Target, the NTF2-related export protein from Neoptera: MPLNPHYEPMGQEFVKQYYVIFDNPATRALTATFFSHNDSFMTFEGEQVLGYYKIFEKVKSLPFQKVNRTLTNVDCQPTGDGGILMSVLGRLQCDDDPSLSFSQIFVLKPDTSPNAYYLSHDIFRLNIHDTE

Starting binder, a nanobody (VHH): QWQLVESGGGLVQAGGSLRLSCTASGFTSEIDVMGWYRQTAGNEREWVALILEIGLTFYADSVKGRFTISRDNAKNTVYLQMNSLKPEDTAVYYCTAIVSDKDGEVTRYWGQGTPVTVSS

The site combined helical target residues (Met10, Glu13, Phe14, Gln17, Phe34), strand residues (Leu108, Tyr117, Tyr118) and the loop from Asp111 to Ala116. The binder's CDR2 supplied most of the interface, setting Leu56 and Phe58 against a hydrophobic patch while Thr57 paired its backbone with target Asn115 and Tyr117. CDR1, CDR3 and framework residues made the surrounding contacts.

Residues are numbered sequentially along each chain, without an antibody numbering scheme. Every structure and binding outcome described here was computed, and none was measured.

## Round 1: position 56

The binder mutation p.Leu56Met raised predicted affinity. Leucine had rested against target Met10, Phe14 and Tyr117, and methionine kept these neighbours while also reaching target Leu108. Its longer, unbranched chain probably followed the hydrophobic surface more closely. This variant became the parent sequence.

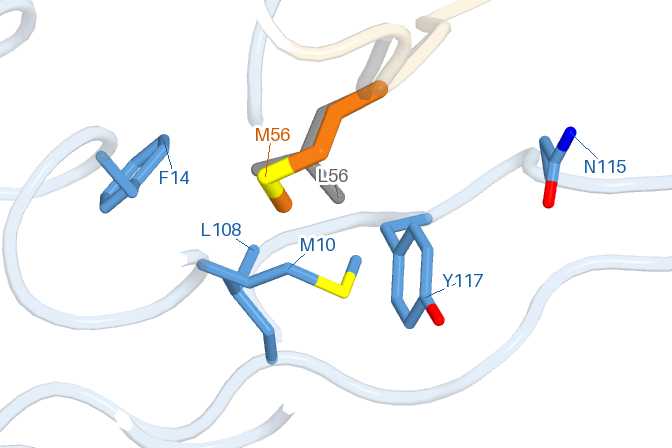
The p.Leu56Met site, with the old side chain in gray, the new one in orange, and target Met10, Phe14, Leu108, Asn115 and Tyr117 in blue. These views use one predicted model apiece and draw its polar contacts as dashes; the description keeps to bonds found in a majority of the models.

## Round 2: positions 104 and 106

Together, p.Gly104Asp and p.Val106Glu in CDR3 left predicted affinity about the same. Gly104 had only grazed target Asn24, while Val106 had lain against target Val20 and Asn24. Neither acidic replacement held a steady contact, which suggested that this edge of the interface contributed little. The parent sequence was kept.

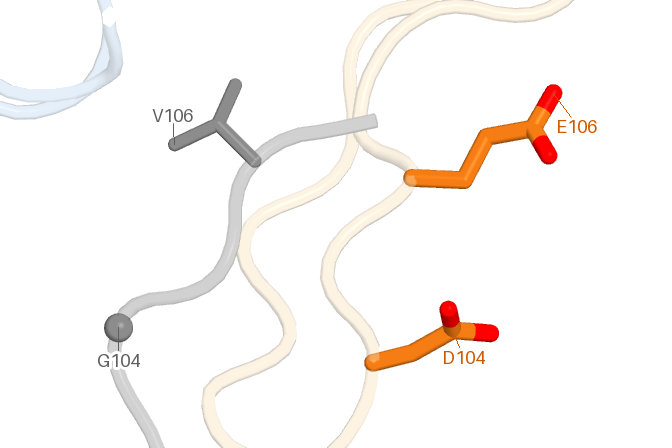
The p.Gly104Asp and p.Val106Glu sites, with the old binder overlaid on the new pose and no target residue near enough to draw.

## Round 3: position 58

With p.Phe58Met, the nanobody was predicted to bind far worse. The CDR2 phenyl ring had sat among target Phe14, Phe34, Leu108, Tyr117 and Tyr118, of which methionine reached only Phe14 and Phe34. A new contact between binder Leu50 and target Phe34 did not compensate. The pocket seemed to need a broad ring, and the mutation was dropped.

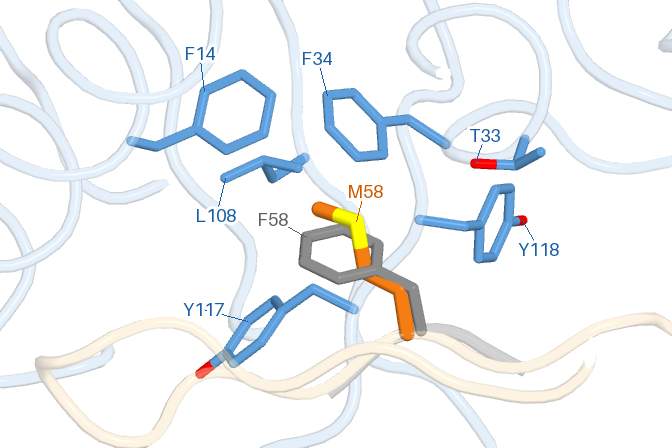
The p.Phe58Met site among target Phe14, Phe34, Leu108, Tyr117 and Tyr118.

## Round 4: positions 56 and 59

The CDR2 pair p.Met56Ile and p.Tyr59Val made no clear difference to predicted affinity. Ile56 stayed against target Met10 and Tyr117 but lost Phe14 and Leu108, and Val59 gave up the tyrosine's contact with target Ala116. The contacts did not explain why these losses were tolerated. Neither mutation was carried forward.

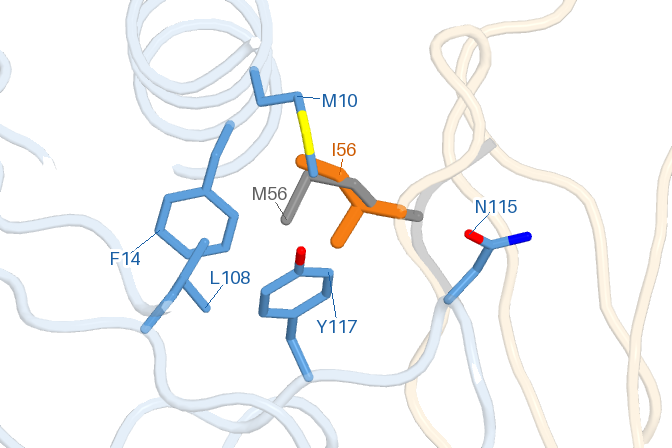
The p.Met56Ile site beside target Met10, Phe14, Leu108 and Tyr117.

## Round 5: position 58

Predicted affinity was far lower after p.Phe58Tyr. Tyrosine touched the same target residues as phenylalanine, although binder Met56 lost contact with target Phe14 and Leu108. The contacts alone did not account for so large a drop. Possibly the added hydroxyl was buried without a hydrogen-bond partner. The parent sequence stood.

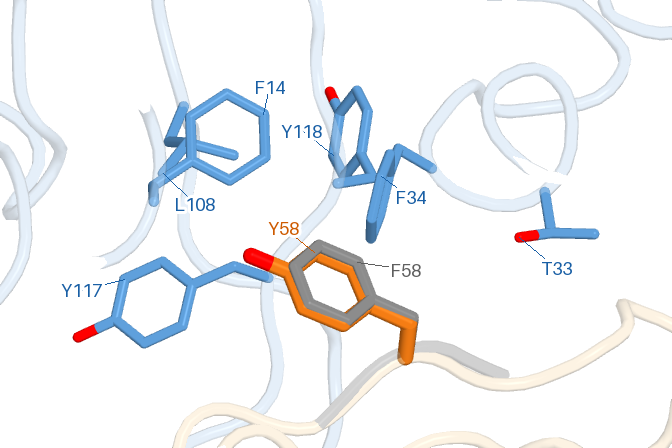
The p.Phe58Tyr site among target Phe14, Phe34, Leu108, Tyr117 and Tyr118.

## Round 6: position 58

The p.Phe58Trp variant was predicted to bind better. Tryptophan retained the packing against target Phe14, Phe34, Leu108 and Tyr117, lost Tyr118, and added hydrogen bonding to the backbone of target Phe34 and Tyr117. An indole offers both a wide aromatic face and an NH donor, which plausibly suited a hydrophobic pocket bordered by backbone carbonyls.

Elsewhere, binder Val33, Leu50 and Leu52 gained contacts with target Gln17, Phe34 and Glu13, respectively, while binder Trp47 lost target Tyr52. Binder Met56 again lost target Phe14 and Leu108, so that loss was unlikely to explain the tyrosine result. Trp58 joined Met56 in the parent sequence.

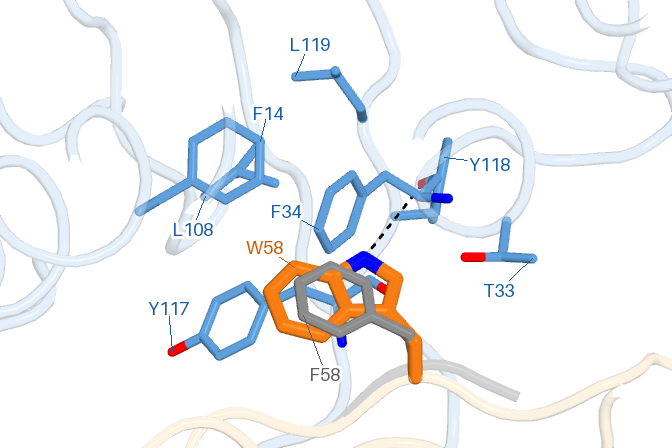
The p.Phe58Trp site among target Phe14, Phe34, Leu108, Tyr117 and Tyr118.

## Round 7: positions 58 and 100

Combining p.Trp58Met with p.Ser100Phe gave far lower predicted affinity. Met58 lost the backbone hydrogen bonds and the contact with target Leu108. In CDR3, Phe100 spread over target Gln17, Val20 and Ile21, where serine had only brushed Val20, and binder Asp32 lost its hold on target Gln17. Round 3 made methionine the likelier cause, though Phe100 was not tested alone. Both mutations were discarded.

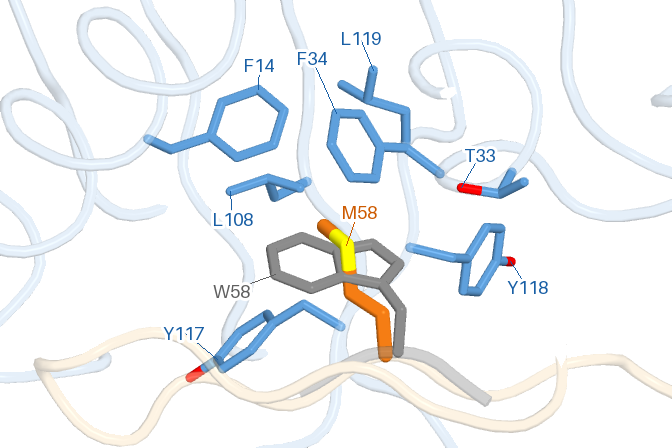
The p.Trp58Met site among target Phe14, Phe34, Leu108 and Tyr117.

## Round 8: position 58

The mutation p.Trp58Arg made predicted binding far worse. Arginine formed a salt bridge with target Asp111, hydrogen-bonded to the backbone of target Thr33 and Phe35, and lay against target Phe34 and Tyr118. However, it abandoned target Phe14, Leu108 and Tyr117, and binder Asp32 and Val33 parted from target Gln17. The new polar contacts apparently could not repay the loss of aromatic packing. The parent sequence retained Trp58.

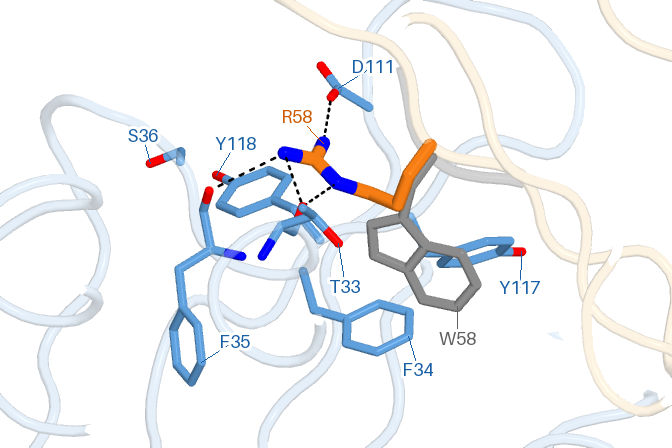
The p.Trp58Arg site with target Thr33, Phe34, Phe35, Asp111 and Tyr118.

## Round 9: position 32

Predicted affinity was essentially unchanged by p.Asp32Thr in CDR1. Like aspartate, threonine both hydrogen-bonded to and rested against target Gln17. That neutral amide therefore seemed not to require a charged partner. The mutation was not adopted.

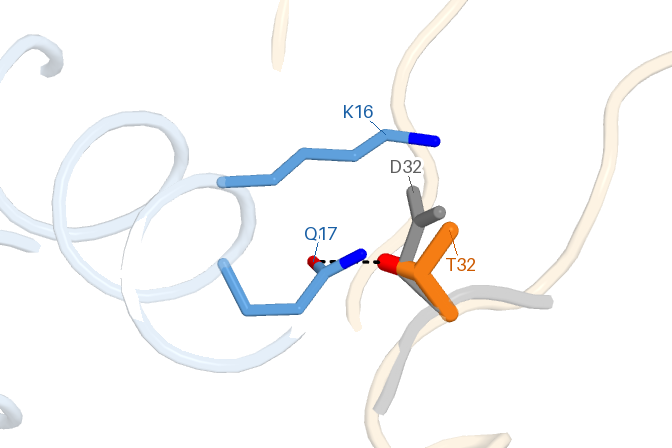
The p.Asp32Thr site next to target Lys16 and Gln17.

## Round 10: position 53

The charge reversal p.Glu53Arg in CDR2 lowered predicted affinity. Glutamate had placed a negative charge near target Glu13, an apparent repulsion. Arginine removed it and kept the backbone hydrogen bond to Glu13, but formed no salt bridge, and binder Leu50 lost contact with target Phe34. These changes did not clearly explain the decline. Glu53 stayed in the parent sequence.

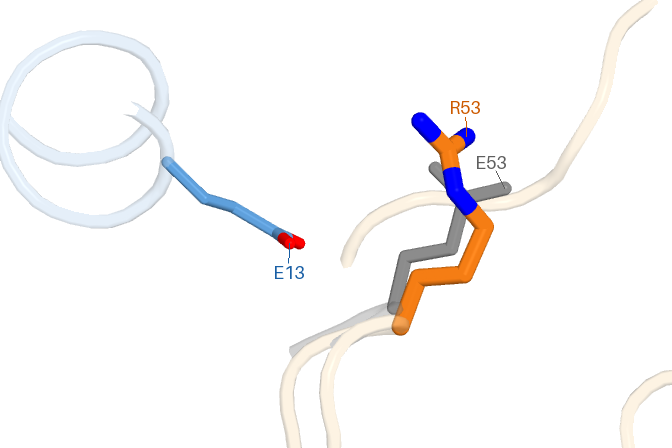
The p.Glu53Arg site next to target Glu13.

## Round 11: positions 58 and 108

A variant carrying p.Trp58Phe and p.Arg108Leu was predicted to bind about as well as the parent sequence. Phe58 lost the indole's hydrogen bonding and regained target Tyr118. In CDR3, binder Leu108 settled against target Leu30, which arginine had scarcely reached, and binder Tyr37 also met Leu30. Since phenylalanine had trailed tryptophan in round 6, better packing around Leu30 may have offset the reversion. The pair was not retained.

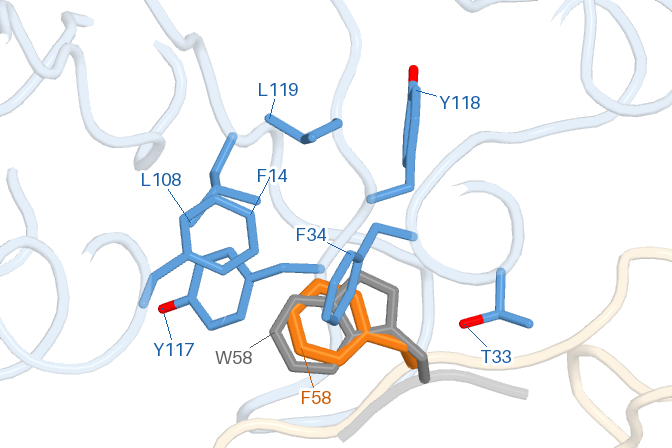
The p.Trp58Phe site among target Phe14, Phe34, Leu108, Tyr117 and Tyr118.

## Round 12: positions 53 and 57

With p.Glu53Arg and p.Thr57Tyr together, predicted affinity was far lower. Arg53 now formed a salt bridge with target Glu13, but also approached the positive charge of target Lys16. Tyr57 lay along the target loop from Ser113 to Ala116 and hydrogen-bonded to the Pro114 backbone, while threonine's hydrogen bonds to the backbone of target Asn115, Ala116 and Tyr117 disappeared. The drop exceeded that for Arg53 alone, suggesting that this network mattered. The parent sequence was unchanged.

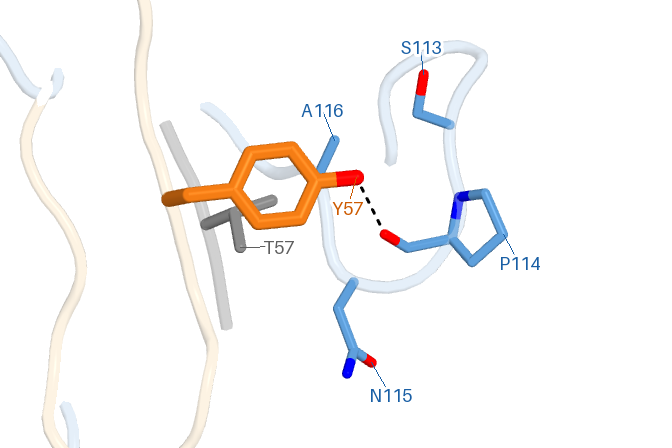
The p.Thr57Tyr site along target Ser113, Pro114, Asn115 and Ala116.

## Round 13: positions 32 and 59

Pairing p.Asp32Leu with p.Tyr59Trp produced a design predicted to bind far worse. Leucine's side chain could not hydrogen-bond to target Gln17 and touched target Val20 instead. Trp59 only skimmed target Ser113 and Ala116, where tyrosine had rested against Ala116. Binder Thr57 also lost its hydrogen bond to the Ala116 backbone, and binder Leu50 lost target Phe34. Either mutation could have been responsible, and neither was kept.

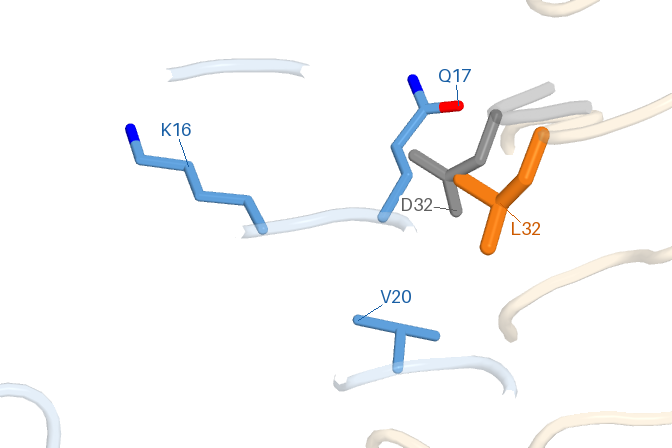
The p.Asp32Leu site near target Lys16, Gln17 and Val20.

## Round 14: positions 32 and 54

Predicted affinity was higher with p.Asp32Asn and p.Ile54Leu. Asn32 preserved the hydrogen bond and packing with target Gln17. In CDR2, Leu54 kept isoleucine's contacts with target Pro9 and Glu13 but lost Met10. Binder Glu30 gained a salt bridge with target Lys16, and binder Met56 regained target Phe14. Meanwhile, binder Val33 left target Gln17, and binder Val106 lost its backbone hydrogen bond to target Asn24.

The benefit may have come from these surrounding adjustments, but it could not be assigned to either mutation. Both entered the parent sequence.

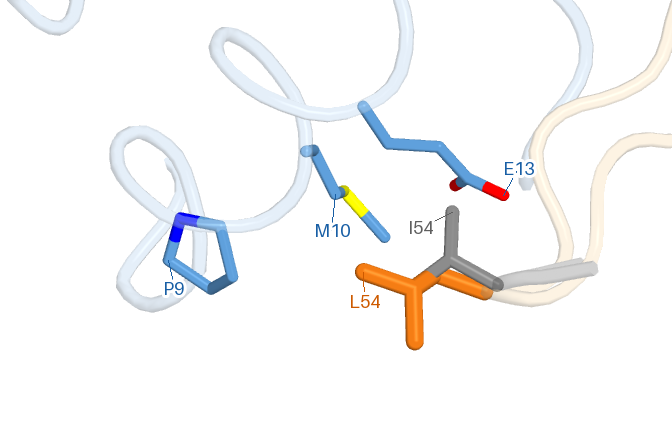
The p.Ile54Leu site beside target Pro9, Met10 and Glu13.

## Round 15: position 52

After p.Leu52Phe in CDR2, the nanobody was predicted to bind worse. Phenylalanine kept leucine's contacts with target Glu13, Phe14 and Gln17 and added Phe34. However, binder Leu50 lost target Phe34, and binder Trp58 lost its hydrogen bonds to the target backbone while gaining contact with target Tyr118. The larger ring probably crowded its neighbours out of position. The mutation was dropped.

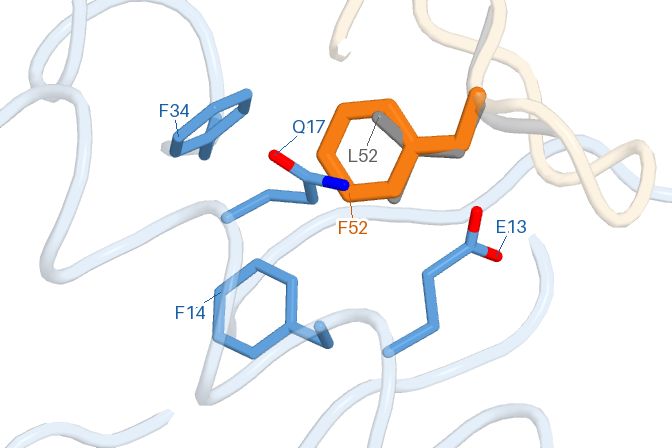
The p.Leu52Phe site with target Glu13, Phe14, Gln17 and Phe34.

## The resulting design

The best design was the round 14 variant, carrying p.Asp32Asn, p.Ile54Leu, p.Leu56Met and p.Phe58Trp. It was predicted to bind far better than the starting nanobody, and its interface was modelled with confidence.

Final sequence: QWQLVESGGGLVQAGGSLRLSCTASGFTSEINVMGWYRQTAGNEREWVALILELGMTWYADSVKGRFTISRDNAKNTVYLQMNSLKPEDTAVYYCTAIVSDKDGEVTRYWGQGTPVTVSS

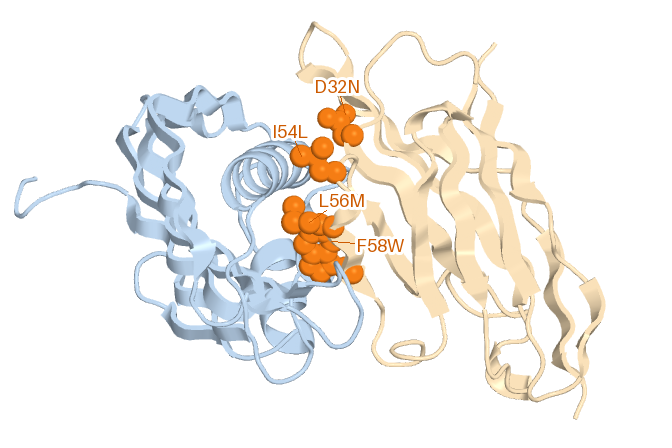
The whole final complex, with the target in pale blue, the binder in pale orange and the side chains that differ from the start as orange spheres.

## What this target wants from a binder

The predictions favored an interface carried by CDR2, with binder position 58 filling the pocket formed by target Phe14, Phe34, Leu108 and Tyr117. Tryptophan did best there and phenylalanine came next, whereas methionine, tyrosine and arginine were strongly disfavored. Around it, the preferred binder residues were a flexible, hydrophobic methionine at 56, leucine over phenylalanine at 52, and a threonine at 57 that maintained backbone pairing with the target.

At binder position 32, the models accepted small polar side chains able to hydrogen-bond to target Gln17, and the best design combined Asn32 with Leu54. Binder positions 104, 106 and 108 in CDR3 appeared more tolerant in the combinations tried.

The predictions argued against arginine at binder position 53, despite the nearby target Glu13. They also cautioned against tyrosine at 57, leucine at 32 and tryptophan at 59, although each was tested only alongside another mutation. Overall, added contacts tended not to raise predicted affinity when they came at the expense of the aromatic pocket or the backbone hydrogen bonds beside it.